# Mutating a minibinder against an OmpR/PhoB-type domain

The target is an OmpR/PhoB-type domain-containing protein from Vibrio.

Target sequence: MECLKSLECFNCIRIKNIEYRFDLQLEKRKNKVIDQRSNRVWSETCLRMLCCLDQTPQGVVLSKNEIVDFVWDGEPISESSLLQLVYCTRRNLADKNIRIISIRGVGYALVEGENAIYVCAN

Starting binder sequence: GKLTSRLTSGDLIIDIVYEDGKLTVESSSGEDLSEPKSFLEEFAKNKPLIDIAEFAEHSFSEWAIDNDLDELTAEYEIEN

Co-folded model of the target and the binder:
């Protein structure tokens, strides 16, 4: 996996390709990156997590350490921080036709689903 | 406000209460839940109760997966 080292992920060509693939419409307002389709805020770490997952083939598992190294550029981070990142990224993808699945004892994988509608609760 | 949540995987029951900044976690089988509890305590600071309920399900479900258990199902109630 490779980061292009853009100053901001919003301006990165890989993130632009990700917008198309994952049906995101990212817009930057007042130093926040927002998906206009969901009104959810995408942090730099969430964009980096999606970037590293997108660079792996569908269903291929990315280890926790690989995700941490890519997202935080090799800095030591707590397991709590990774858990929070996974939660926030999943929440930001809740309206999309993709999921982040947990693989016992290994890490996470990105999978695309066939359903058109995720939510029936009101 | 007060959050009460019950998380279930087979015979395992985890009861969570969050009120006035205090988190209580109890299990039906005496499992050591200190790790997912601590992650929830760290997350919960300055969060709405609905977010705390959702993260609790997330944190304990990840714990359950790592311990060879089925994914948890959650039922919760929020009292304002």
């Amino acid at each position: 996996m490779e980061c292009l080292k853009s100053l901001e992920c919003f301006n990165c060509i890989r993130i632009k390709n990700i917008e198309y693939r994952f049906d995101l419409q990212l817009e930057k307002r007042k130093n926040k990156v927002i998906d206009q389709r969901s009104n959810r805020v995408w942090s730099e770490t969430c964009l980096r997590m999606l970037c590293c997952l997108d660079q792996t083939p569908q269903g291929v598992v990315l280890s926790k350490n690989e995700i941490v190294d890519f997202v935080w550029d090799g800095e030591p981070i707590s397991e709590s921080s990774l858990l929070q990142l996974v939660y926030c990224t999943r929440r930001n993808l809740a309206d999309k036709n993709i999921r982040i699945i947990s693989i016992r004892g290994v890490g996470y994988a990105l999978v695309e689903g066939e359903n058109a509608i995720y939510v029936c609760a009101n | 406000g007060k959050l009460t949540s019950r998380l279930t995987s087979g015979d395992l029951i985890i009861d969570i209460v969050y009120e006035d900044g205090k988190l209580t976690v109890e299990s039906s089988s005496g499992e050591d839940l200190s790790e997912p509890k601590s992650f929830l305590e760290e997350f919960a600071k300055n969060k709405p109760l609905i977010d705390i309920a959702e993260f609790a399900e997330h944190s304990f479900s990840e714990w359950a997966i790592d311990n060879d258990l089925d994914e948890l199902t959650a039922e919760y109630e929020i009292e304002n």

All structures and mutation effects here are computed predictions, not measurements.

## 1. F43I+D68S

On assessment, F43I+D68S is predicted to fall far short of the starting design, our first incumbent. In that design, binder Phe43 rests against target Gln84 and Tyr87, while binder Asp68 forms a salt bridge with target Arg104. The mutant cannot be placed reliably on the target, so its contacts cannot tell us which mutation is responsible.

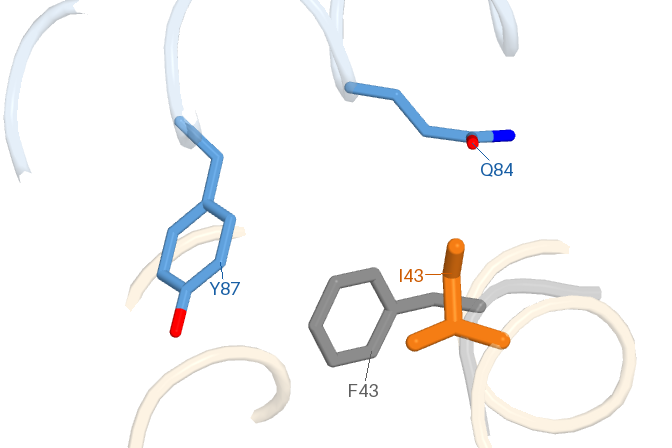
F43I beside target Gln84 and Tyr87, with the old side chain gray, the new one orange and target residues blue. Dashes in these pictures mark polar contacts in a single prediction; the description keeps to bonds found in a majority of the models.

## 2. E41A

With E41A present, the binder's hold on the target is expected to stay about the same. Position 41 lies in the binder's first helix, and neither glutamate nor alanine makes lasting contact from there, which probably explains the tolerance. The incumbent stays.

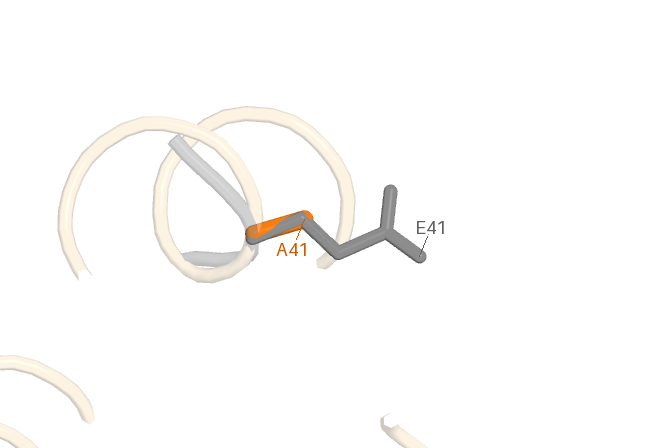
E41A, with no target residue near enough to draw.

## 3. F43S

F43S greatly weakens predicted binding. This mutation alone leaves the binder without a dependable bound arrangement. Serine is small and polar, and presumably cannot replace the broad surface that binder Phe43 lays against target Gln84 and Tyr87.

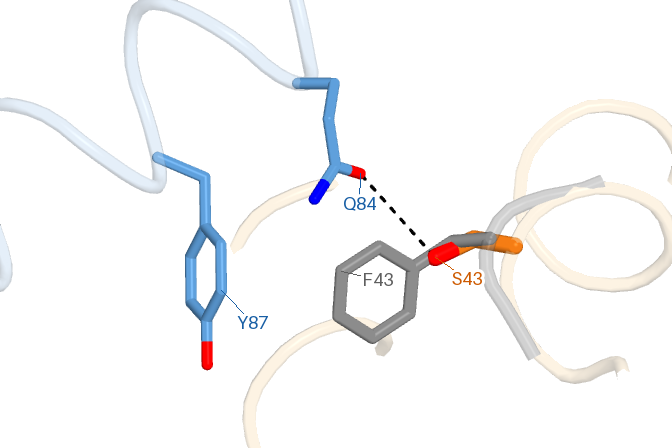
F43S beside target Gln84 and Tyr87.

## 4. S28T+H58Y+D68G

It seems from the prediction that S28T+H58Y+D68G binds much less strongly than the incumbent. His58, in the binder's second helix, nestles among target Leu83, Val86, Tyr87 and Arg90, hydrogen bonding to Arg90 and the Leu83 backbone. Tyrosine keeps the packing but loses those bonds, plausibly because its distant hydroxyl cannot stand in for histidine's ring nitrogens.

In the binder's loops, Gly68 gives up the salt bridge to target Arg104, and position 28 has no stable contact before or after. The histidine is a reasonable suspect, but its effect is not isolated.

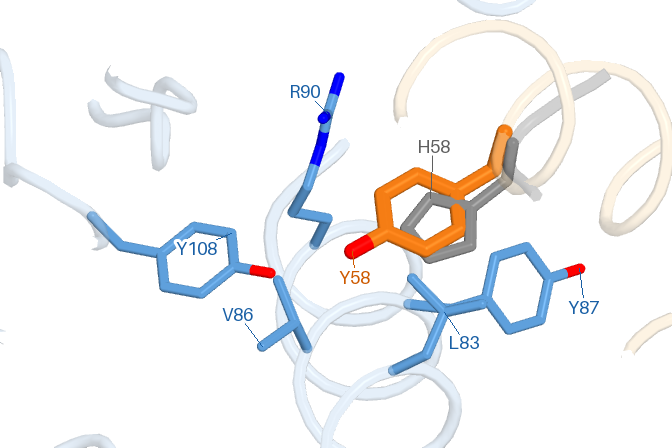
H58Y among target Leu83, Val86, Tyr87, Arg90 and Tyr108.

## 5. E54W+H58N+I65P

With E54W+H58N+I65P, the binder likely ranks far below the incumbent in predicted affinity. The mutations remove binder His58, binder Glu54, which hydrogen bonds to target Tyr87, and binder Ile65, which lies against target Ser102 and Arg104. No trustworthy complex emerges. Proline lacks the backbone hydrogen that a helix needs and may distort this one, though any of the mutations could contribute.

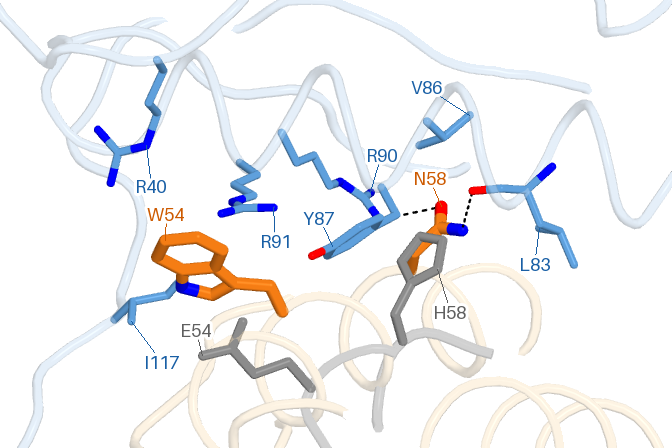
H58N and E54W, with target residues including Leu83, Tyr87, Arg90 and Arg91.

## 6. F39Y+E62D+D68P

Once modelled, F39Y+E62D+D68P underperforms the incumbent by a wide margin. Binder Phe39 ordinarily covers target Glu79, Ser80 and Leu83, while binder Glu62 pairs with target Arg90 and hydrogen bonds to target Ser102 and Tyr108. Aspartate keeps the charge but may be too short for that network, and Pro68 removes the binder's charged partner for target Arg104. The mutant's placement is too uncertain to check these ideas.

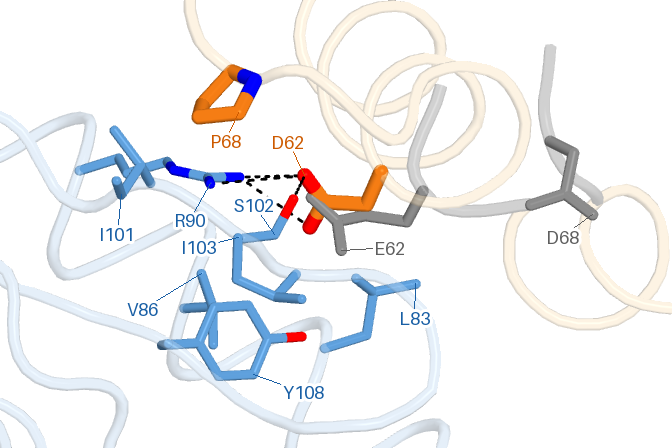
E62D and D68P, with target residues including Arg90, Ser102 and Tyr108.

## 7. F55V+H58R+E62F

If F55V+H58R+E62F is present, the binder's grip is predicted to loosen sharply. Binder Phe55 spans target Leu83, Gln84 and Tyr87, and valine offers much less surface. Binder Arg58 would bring positive charge near target Arg90 just as Phe62 removes that residue's acidic partner. These are inferences from the incumbent, since the mutant finds no convincing position.

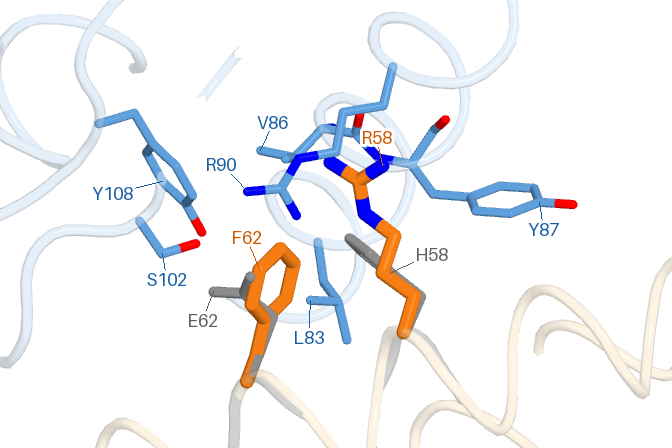
H58R and E62F laid onto the earlier design's pose, near target Leu83, Val86, Tyr87, Arg90, Ser102 and Tyr108.

## 8. E42S

E42S weakens computed binding. Glu42, in the binder's first helix, hydrogen bonds to target Ser80, whereas serine only grazes target Ser80 and Gln84. Serine can form hydrogen bonds too, so the loss suggests that this site needs glutamate's reach or charge.

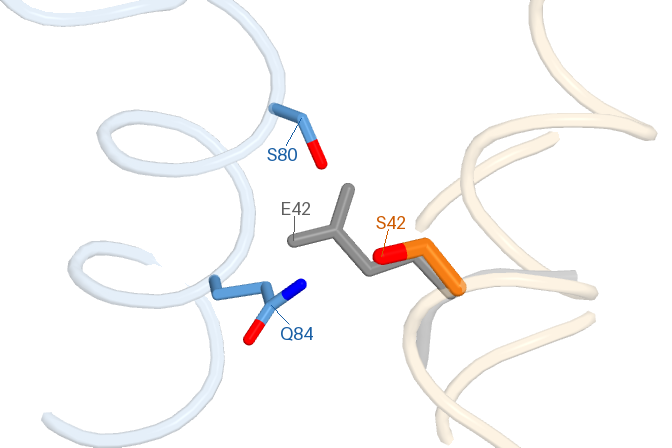
E42S beside target Ser80 and Gln84.

## 9. F55I+D68Y+L69D

The F55I+D68Y+L69D mutant appears, as modelled, to bind far less strongly than the incumbent. Binder Ile55 still meets target Tyr87 but loses Leu83 and Gln84. Binder Tyr68 makes no lasting contact, although neighbouring Asp69 takes over the salt bridge to target Arg104.

Contacts on the first helix change too: binder Phe39 trades target Glu79 for Gln84, and binder Glu42 loses its bond to target Ser80. A smaller side chain at 55 may alter how both helices sit, though the loop mutations could share the blame.

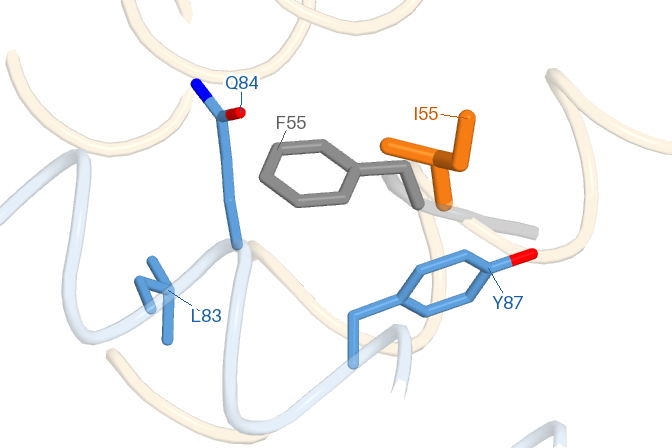
F55I beside target Leu83, Gln84 and Tyr87.

## 10. E57K+D68G

With E57K+D68G, the binder is predicted to rank above the incumbent, and both mutations are carried forward. The contacts do not explain the gain. Binder position 57 has no persistent target partner as either glutamate or lysine, and Gly68 merely brushes target Arg104, where aspartate made a salt bridge.

Neither mutation can be credited alone, but that bridge is evidently dispensable here. D68G also appears in mutant 4, which strengthens the suspicion against H58Y there.

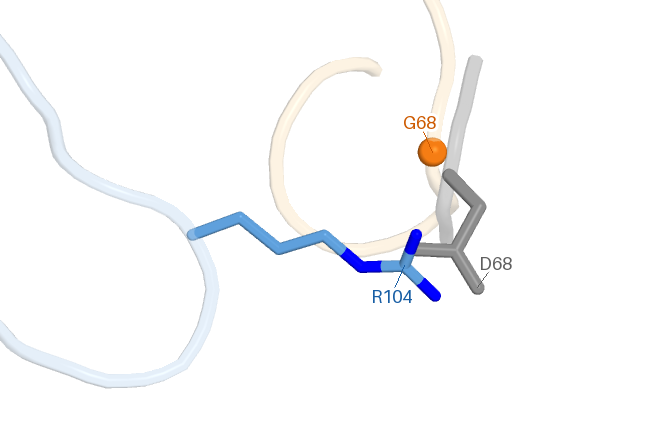
D68G beside target Arg104.

## 11. F39N+E42Y+H58V

Assessed against the new incumbent, F39N+E42Y+H58V is predicted to perform far worse. It yields no credible complex, so we can reason only from what is replaced: binder Phe39's packing around target Leu83, binder Glu42's bond to target Ser80, and binder His58's network. Valine's side chain cannot hydrogen bond at all, which may be part of the cost.

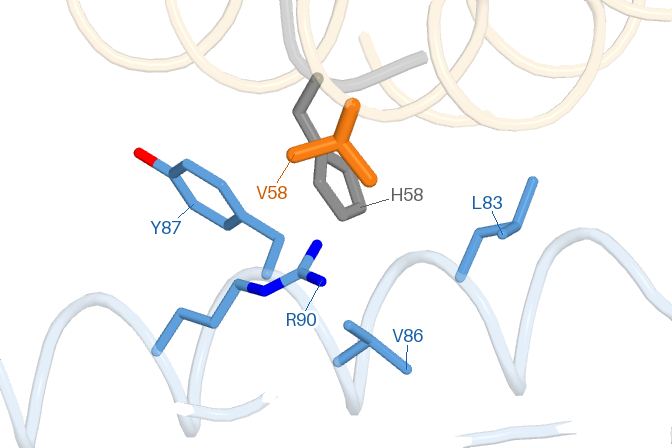
H58V among target Leu83, Val86, Tyr87 and Arg90.

## 12. F43M

When F43M is present, the binder's modelled hold loosens greatly. Methionine keeps the contact with target Gln84 but loses target Tyr87, and binder His58 no longer lies against or bonds to target Arg90. Taken with the serine and isoleucine mutants, this suggests that position 43 needs a flat aromatic ring, and that being hydrophobic is not enough.

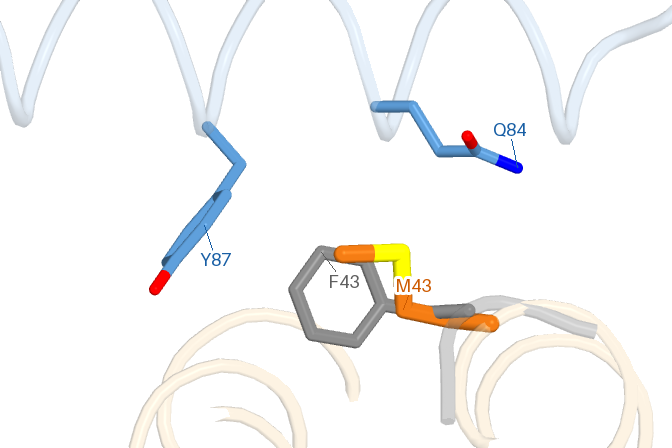
F43M beside target Gln84 and Tyr87.

## 13. E42F+F55Y+I65L

E42F+F55Y+I65L severely weakens predicted binding. Binder Phe42 cannot make glutamate's hydrogen bond to target Ser80, and binder Leu65 only skims target Ser102 and Arg104, where isoleucine sat closely. Binder Tyr55 keeps phenylalanine's partners, although its added hydroxyl is not necessarily harmless. Elsewhere, binder His58 loses its packing with target Arg90, and a new bond from the binder's Leu69 backbone to target Arg104 apparently fails to compensate.

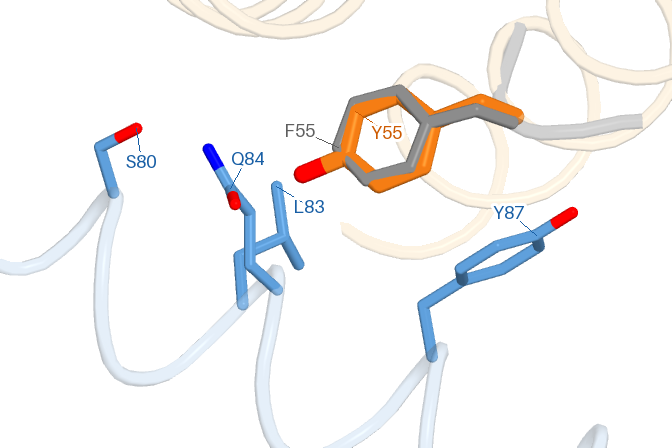
F55Y beside target Ser80, Leu83, Gln84 and Tyr87.

## 14. H58F+D66N

It seems that H58F+D66N has much lower computed affinity than the incumbent. Like tyrosine, phenylalanine at binder position 58 preserves the packing without the hydrogen bonds. Binder Asn66 loses aspartate's salt bridge to target Lys64 and the bond from its own backbone to target Arg104.

Binder Glu62 also loses its bridge to target Arg90, and binder Ile65 its contact with target Ser102. Filling the space is probably insufficient in this polar region, though the two mutations cannot be separated.

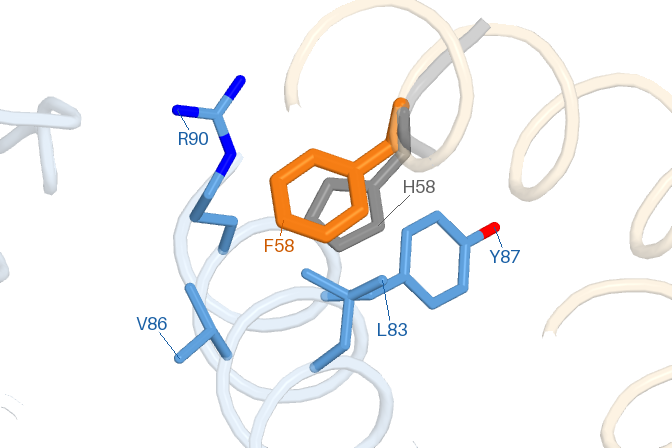
H58F among target Leu83, Val86, Tyr87 and Arg90.

## 15. D66E

With D66E, the binder likely ranks above the incumbent in predicted binding, and the mutation is kept. In the binder's second helix, Asp66 bridges to target Lys64 and bonds through its backbone to target Arg104. Glu66 lies along Arg104 and hydrogen bonds to the backbone of target Gly105. The charge is unchanged, so the extra methylene group probably helps by extending the acid toward this target loop.

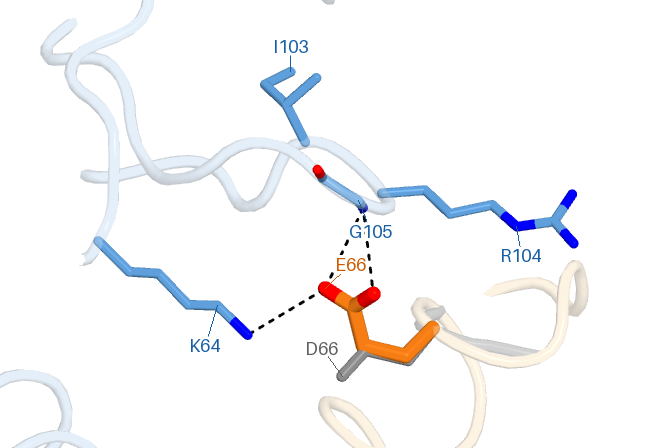
D66E beside target Lys64, Ile103, Arg104 and Gly105.

## 16. E35K+F39H+S59A

On assessment, E35K+F39H+S59A is predicted to outperform the incumbent, and it takes its place. Binder Glu35 sits near the like-charged target Glu79, and lysine turns that likely repulsion into a salt bridge. Binder His39 keeps phenylalanine's contacts with target Ser80 and Leu83 but not Glu79, while binder position 59 only brushes target Leu83 as either serine or alanine.

Binder His58 also gains a hydrogen bond to the backbone of target Tyr87. The charge reversal is an appealing explanation, but no mutant tests it alone.

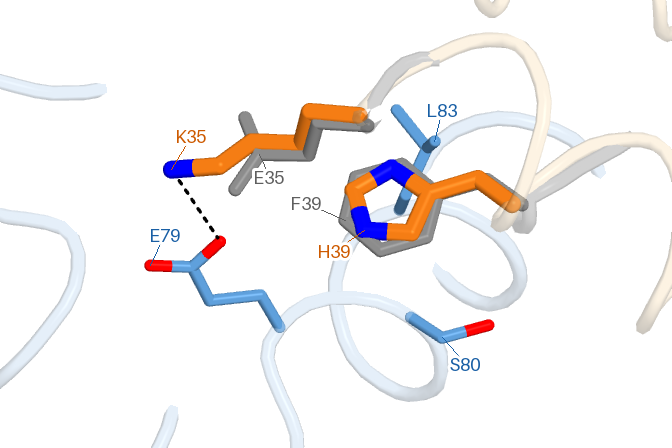
F39H and E35K beside target Glu79, Ser80 and Leu83.

## The resulting design

The best design carries E35K+F39H+E57K+S59A+D66E+D68G. It is predicted to bind far better than the starting design, and its interface is modelled with confidence.

Final binder sequence: GKLTSRLTSGDLIIDIVYEDGKLTVESSSGEDLSKPKSHLEEFAKNKPLIDIAEFAKHAFSEWAIENGLDELTAEYEIEN

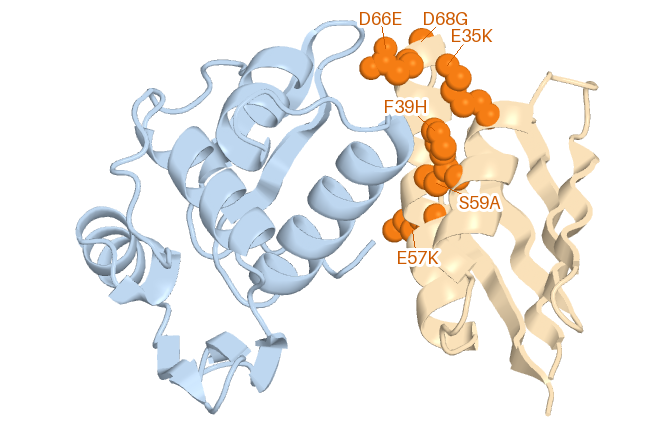
The whole final complex, with the target pale blue, the binder pale orange and side chains that differ from the start as orange spheres.

## What this target wants from a binder

The predictions favor aromatic packing against the target helix bearing Leu83, Gln84 and Tyr87. Binder Phe43 has the clearest support, since serine and methionine each do much worse. Binder Phe55 also looks worth keeping, though it is replaced only alongside other mutations.

Around that patch, they favor polar side chains of suitable length. Binder His58 combines packing with hydrogen bonds, Glu62 engages target Arg90, Ser102 and Tyr108, and Glu42 reaches target Ser80. At the target's Arg104 and Gly105 loop, the binder does better with Glu66 than aspartate, and in the final complex this glutamate also pairs with target Lys64. Binder Ile65 and His39 add packing, while binder Lys35 and Asp51 complement the charges of target Glu79 and Arg91, respectively.

The predictions argue against removing the ring at binder position 43 or shortening Glu42 to serine. With less certainty, because the evidence comes from combined mutations, they also disfavor replacing binder His58, Glu62 or Ile65, or neutralizing position 66. A salt bridge from the binder's loop to target Arg104 appears optional, so the contacts to preserve first are those of the two helices.